Ranking nanobody variants against a Burkholderiales nuclease

How does a binder cover a surface that is both greasy and polar? This site on a Burkholderiales nuclease consists mostly of strands, where valines and a leucine lie among threonines, lysines and arginines, with a loop tyrosine nearby. Burying the nonpolar groups generally pays, but polar groups that lose their water need new partners.

Target sequence: MVLILAGGLNHAWSAQIEGRVVGVSDGDTITVLDANKRTTKVRLRGIDAPESKQAFGQVSKRSLSELVYGKMVQVRYDAEDRYGRVLGVVLSGGSDVNLIQVNRGMAWHYKHYQRDQSAAERRDYARAEDDARAASRGLWGDQSPVAPWDFRRSSH

Starting nanobody: EVQLVESGGGVVQPGRSLRLSCAASGFSISDYSMHWVRQAPGKGLEWIGNINSKGKEYYNPSLKSLVTISRDDSTNTLYLQMNSLRAEDTAIYYCARLPHDKDSEDRDLRMYWGKGTLVTVSS

Computed backbone of the complex, before any changes:
Amino acid sequence: MVLILAGGLNHAWSAQIEGRVVGVSDGDTITVLDANKRTTKVRLRGIDAPESKQAFGQVSKRSLSELVYGKMVQVRYDAEDRYGRVLGVVLSGGSDVNLIQVNRGMAWHYKHYQRDQSAAERRDYARAEDDARAASRGLWGDQSPVAPWDFRRSSH
Amino acid sequence: EVQLVESGGGVVQPGRSLRLSCAASGFSISDYSMHWVRQAPGKGLEWIGNINSKGKEYYNPSLKSLVTISRDDSTNTLYLQMNSLRAEDTAIYYCARLPHDKDSEDRDLRMYWGKGTLVTVSS
């Protein structure tokens, strides 16, 4: 458990789960089992992967599975949602898995949401997305890629 | 009512093999990701592996060559085959059911656990 230390003498907290990835639901959602028999569903912060029924959805899921399934990870987050899911950054072997998904063209950088990324984090994710686009990686090989938030809207 | 009942535990000599069973009721194991997890005395949980609804198996990398997970859909039973047992394999072994893989319908995030079966590897 990581304690957040406030400037000067007290605490700046980063909330963290350590555990093993025991499930991958799609390209931006995993399930982590901790030492206390608790499972936590984790949504990867700052990214949005194609939906399961959307083009590249299964490819994105496979990419995330290859990165993390069955491995020990650290998940850094601020809050749970009302369903007990966390919105977090997933670290595997020190690597930011969220960023890797964007760099591989397996997810979009999600620029318009309330969830705060630091200015440095936003720049890194934006650069990773720009690099993936320029190299036509993953979903960027599609001539007219549809953002997952647009796909979800059209499914109503 | 969801129930998971492990069996096949007991005292076994080092170097031997052992197969554990998990009889499931109240659901079909072919619809879920089914897991084996163990806990050695005084230690935390160690995930062993799973078999998902599509029949794909995943293993803890540190145990991959020592264990095999399988299932028999006709008897609704999950199996764990363990080979070349050593003293460090002494633990309570649990089977567990994860919630469905479906991302839109998952309001129940609980893993359902069996009571466990004790395996003691005695040198």

Every structure and outcome here is computed, and none rests on a binding measurement. Numbering runs sequentially along each chain, without an antibody scheme. Each mutant is compared with the baseline, the best design so far, and residues belong to the nanobody unless marked as the target's.

1. What does Y58E do in CDR2? Prediction: a large loss. Y58 rests against target Y69, whereas the mutant cannot be placed reliably on the target. A charged carboxylate is probably a poor substitute for a ring against that tyrosine.

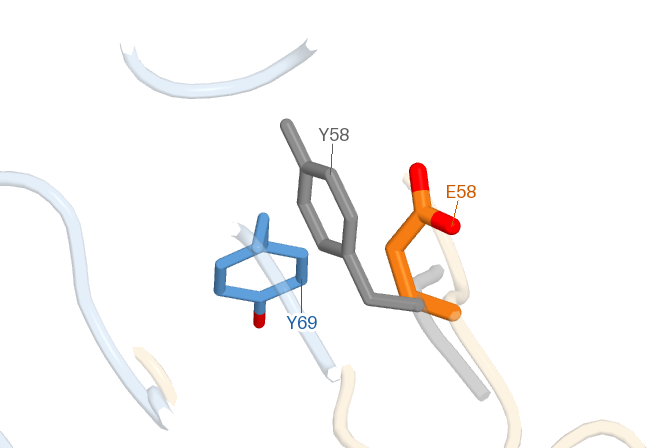
Y58E beside target Y69, with the old side chain gray, the new one orange and the target blue. Dashes in these pictures mark polar contacts in a single prediction; the text counts only contacts that most of the models share.

2. What follows from reversing a CDR3 charge with K102D? Prediction: the modelled interaction gets much stronger. K102 has no consistent partner, while D102 grazes target S25. The nanobody shifts, and M111 meets target K37. These modest contacts hardly explain the gain, though an acid may suit a site bearing several lysines. K102D enters the baseline.

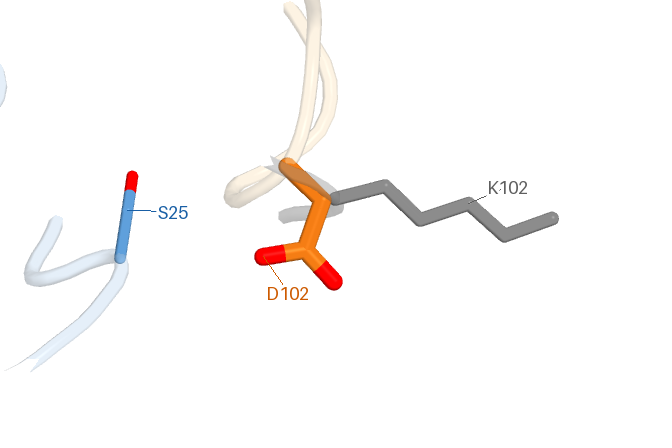
K102D with target S25.

3. How does H35F fare in CDR1? Prediction: it is a far poorer binder. H35 lies against target V22, and with phenylalanine no convincing binding arrangement emerges. The larger, wholly nonpolar ring may not fit there.

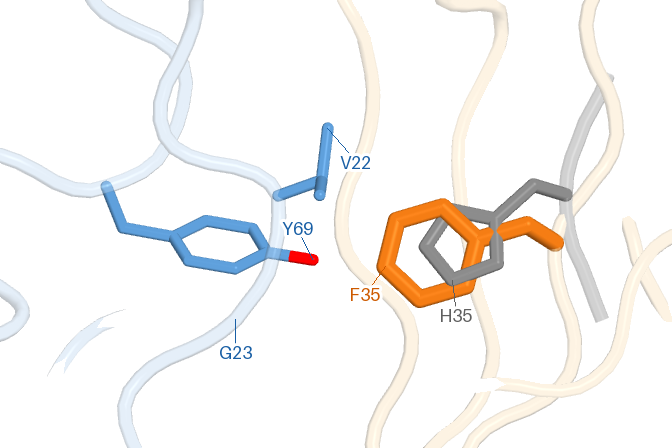
H35F with target V22, G23 and Y69.

4. What about D103W in CDR3? Prediction: a loss. Neither side chain keeps contact with the target, and M111 lets go of target K37. The effect is presumably indirect, perhaps through loop shape or the missing negative charge.

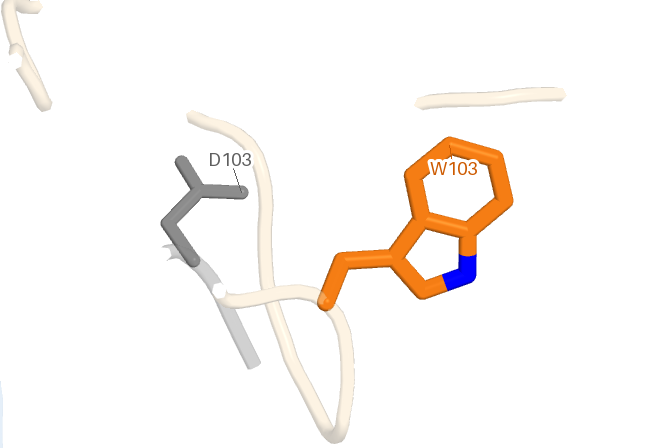
D103W, with the old binder laid onto the new pose and no target residue close enough to draw.

5. How does a small branched residue do in CDR1, with H35V? Prediction: the modelled interaction gets weaker. Valine loses the histidine's contact with target V22. The nanobody moves, bringing L109 against target Y83 but parting L45 from target A35 and M111 from target K37. Taken with H35F, this suggests that histidine's particular size and polarity matter.

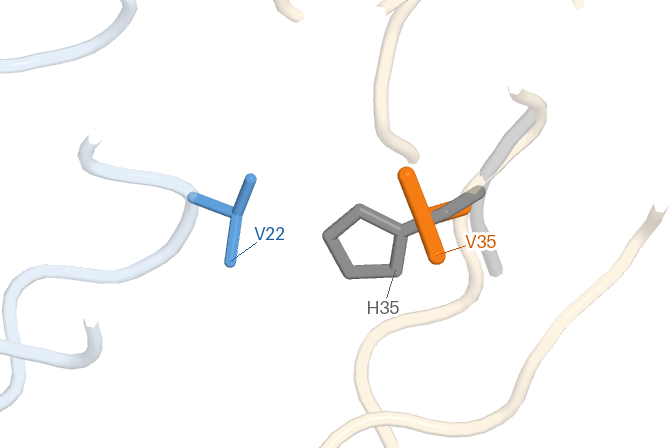
H35V with target V22.

6. What happens with M111D in CDR3? Prediction: essentially no difference. Methionine lies along target K37, R38 and T39. Aspartate concentrates on target T39, hydrogen bonding to its side chain and backbone, while W113 gains a hydrogen bond to the backbone of target K37. The new bonds may just offset the lost packing and the cost of desolvating a charge. The baseline keeps M111.

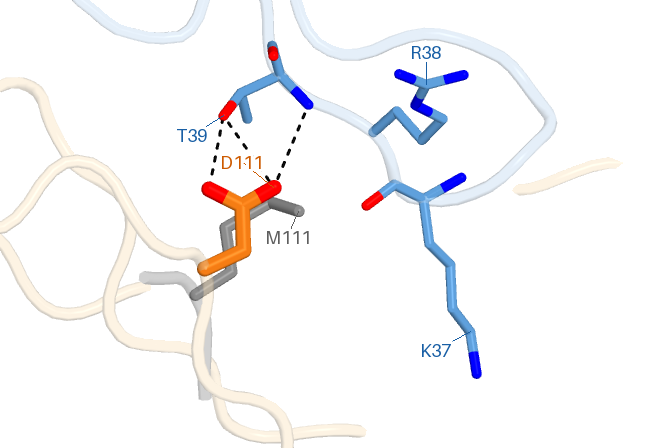
M111D with target K37, R38 and T39.

7. What does Y58E+D101G+D102N do across CDR2 and CDR3? Prediction: it is computed to be strongly unfavorable. E58 still touches target Y69, and G101 keeps a hydrogen bond from its backbone to target S25. Position 102 trades a glancing contact with target S25 for a bond from its backbone to target K41. Y58E is a suspect, given mutant 1, but the three effects cannot be separated.

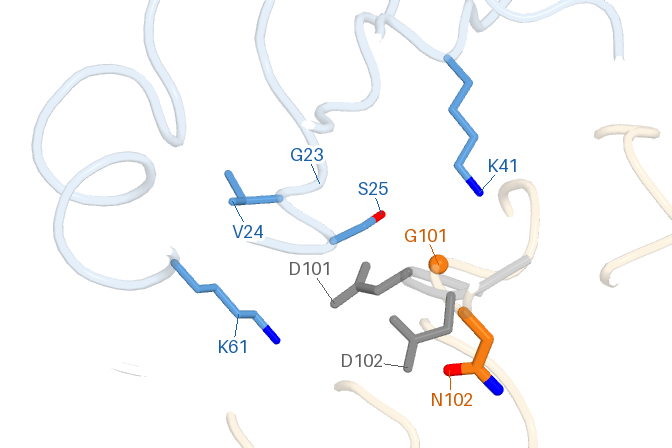
D102N and D101G with target G23, V24, S25, K41 and K61.

8. What if Y58F removes just a hydroxyl? Prediction: the mutant is a poorer binder. The ring still meets target Y69, and D103 even gains packing and a hydrogen bond with target S52. The contacts leave this loss unexplained.

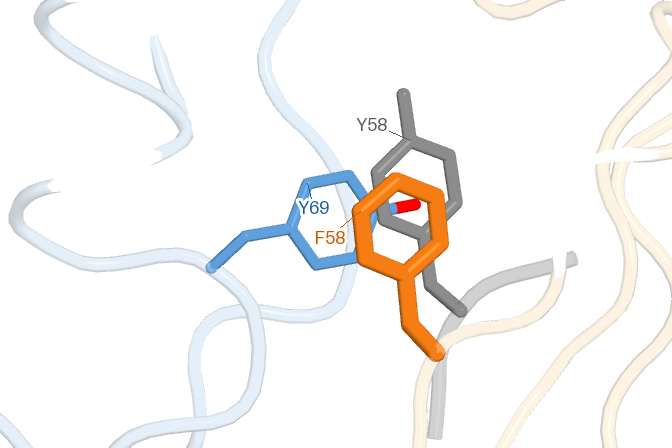
Y58F with target Y69.

9. And an aliphatic side chain there, Y58L? Prediction: a large loss. The tyrosine's contact with target Y69 gives way to a complex too uncertain to interpret. Hydrophobicity alone seems insufficient at position 58.

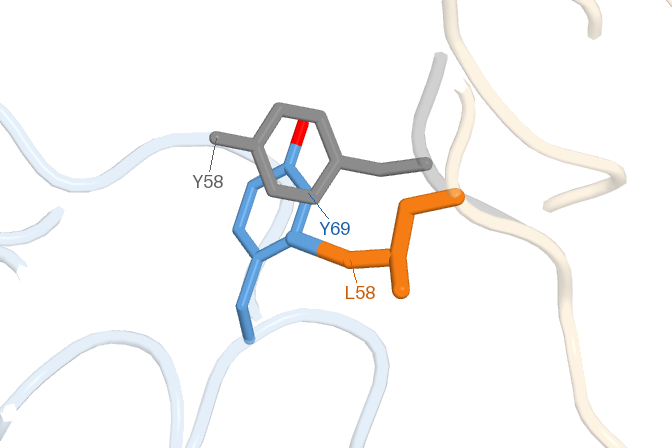
Y58L with target Y69.

10. How does CDR3 take L98F? Prediction: the modelled interaction gets much weaker. Leucine touches target V22 and T39, whereas phenylalanine keeps only the valine contact, and the nanobody is displaced. The rigid ring is probably too bulky to settle against these strands.

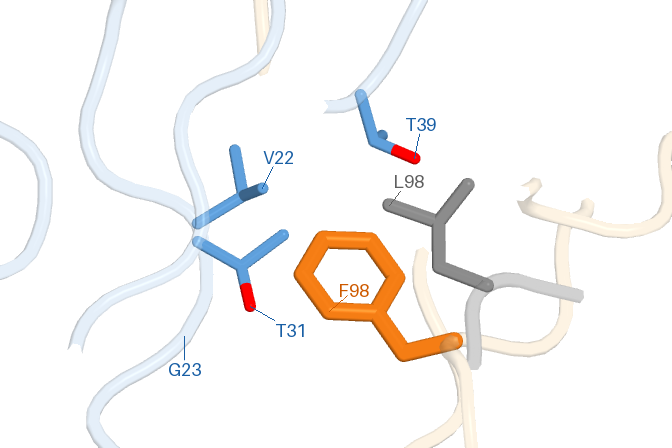
L98F with target V22, G23, T31 and T39.

11. What does an amide do, with M111N? Prediction: a gain. In place of methionine's packing along target K37, R38 and T39, asparagine sits against target T39 and hydrogen bonds to it and to the backbone of target K37. Framework P61 also reaches target G70. Unlike aspartate, asparagine is neutral and can donate hydrogen bonds, which may explain their different outcomes. N111 joins D102 in the baseline.

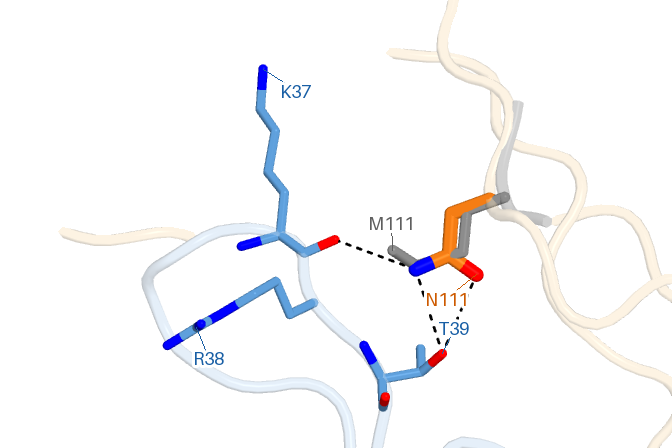
M111N with target K37, R38 and T39.

12. Where does Y58M+P99S+N111I rank? Prediction: it is a much poorer binder. M58 stays against target Y69, and CDR3 position 99 swaps packing with target T39 for a hydrogen bond to the backbone of target V22. I111 touches target T39 but lacks the amide's hydrogen bonds. The nanobody shifts, separating P61 from target G70 and L98 from target T39. No single change can be assigned the loss.

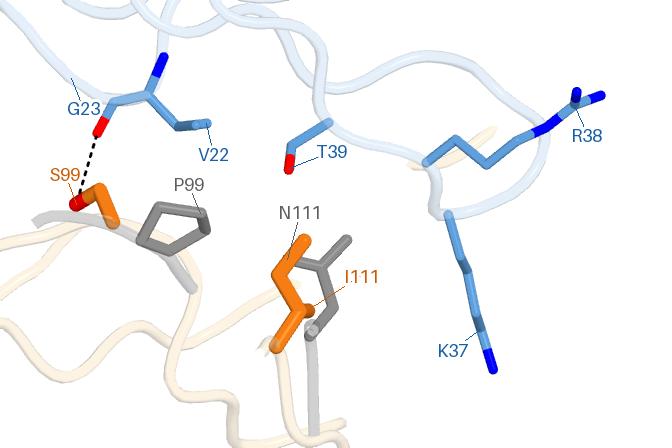
N111I and P99S with target V22, G23, K37, R38 and T39.

13. What is the effect of D102M? Prediction: it is computed to be highly unfavorable. Aspartate only brushes target S25, while methionine leans on target K41, so added packing is no guarantee of a gain. With both lysine and methionine far behind aspartate, negative charge is plausibly what counts here.

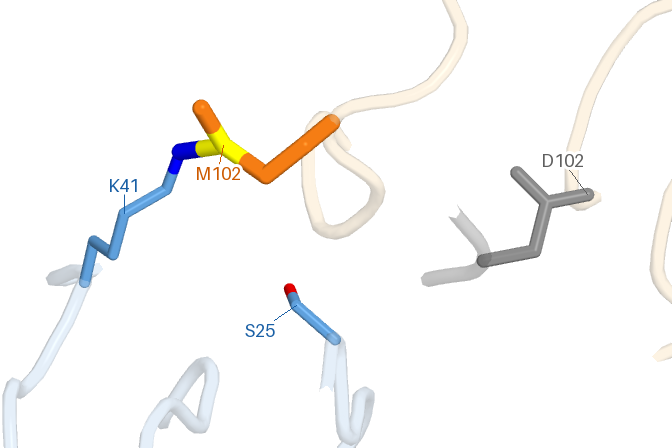
D102M with target S25 and K41, the old binder laid onto the new pose.

14. What comes of K56E+Y58W+H100S? Prediction: the mutant is a better binder. In CDR2, position 56 has no lasting contact before or after, while W58 keeps target Y69 and extends to target S65. In CDR3, H100 merely skims target S25, T31 and K41. S100 nestles against target V22 and T31, hydrogen bonds to that valine's backbone, and pairs backbone to backbone with target V24. N50 also gains a bond to the backbone of target V22. A smaller residue may let the loop approach the strand, but no change is tested alone. All three enter the baseline.

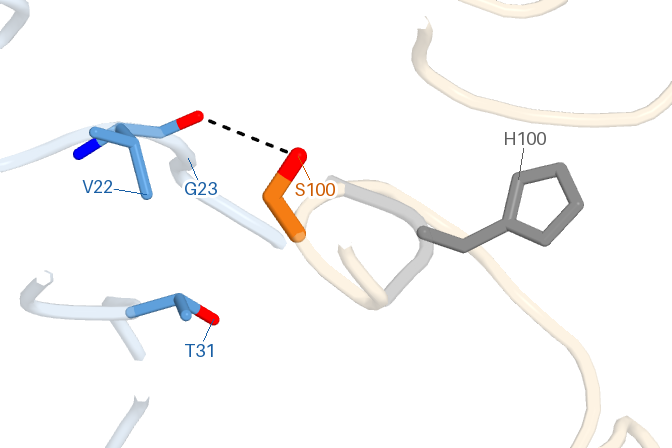
H100S with target V22, G23 and T31.

15. How does Y59N+D102M+N111F compare? Prediction: a large loss. In the baseline, Y59 of CDR2 grazes target G70, D102 now forms a salt bridge with target K61, and N111 hydrogen bonds to target K37 and T39. The mutant has no dependable placement. Removing those polar interactions is a likely cause, consistent with mutant 13, though each change's share is unknown.

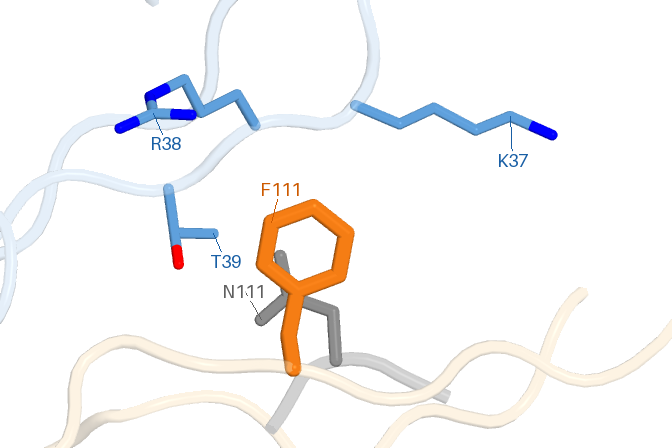
N111F with target K37, R38 and T39.

16. What does Y59F do? Prediction: the modelled interaction is about unchanged. Either ring makes only marginal contact with target G70, so the hydroxyl appears dispensable. D103 comes near the like-charged target D26 with no evident net penalty. The baseline keeps Y59.

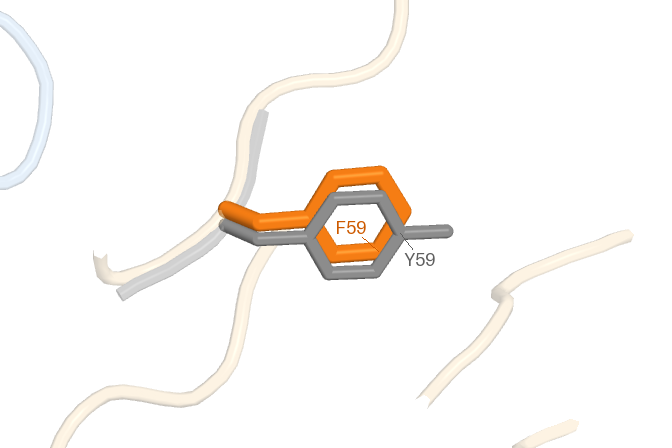
Y59F, with no target residue close enough to draw.

The best design overall is mutant 14, which carries K56E+Y58W+H100S+K102D+M111N relative to the start. It is a far better predicted binder than the starting nanobody, and its interface is modelled with confidence.

Final sequence: EVQLVESGGGVVQPGRSLRLSCAASGFSISDYSMHWVRQAPGKGLEWIGNINSKGEEWYNPSLKSLVTISRDDSTNTLYLQMNSLRAEDTAIYYCARLPSDDDSEDRDLRNYWGKGTLVTVSS

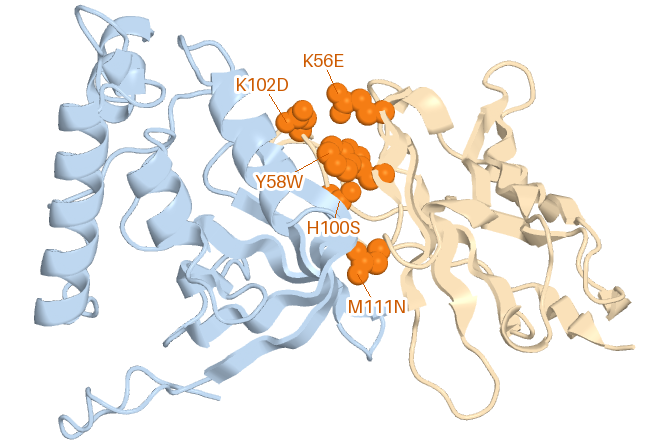
The final complex, with the target pale blue, the binder pale orange and side chains that differ from the start as orange spheres.

So what does this target want? The predictions favor a fitted packing surface: H35 on target V22, L98 on target L33 and T39, and a large aromatic with a polar group at position 58, tyrosine or the final design's tryptophan, on target Y69. The framework extends this surface, with W47 covering target V22 and Y69, and L45, Y94 and W113 gathering around target K37.

They also favor compact polar residues that bond to the strands. N111 engages target K37 and T39, while N50, S100 and D101 between them reach the backbone of target V22 and V24, although their separate contributions are untested. At position 102 they favor aspartate, which ends up paired with target K61.

The predictions argue against phenylalanine at 35 or 98, valine at 35, glutamate, leucine or phenylalanine at 58, lysine or methionine at 102, and tryptophan at 103. Nonpolar residues at 111 also look less suitable than asparagine, though isoleucine and phenylalanine appear there only alongside other changes.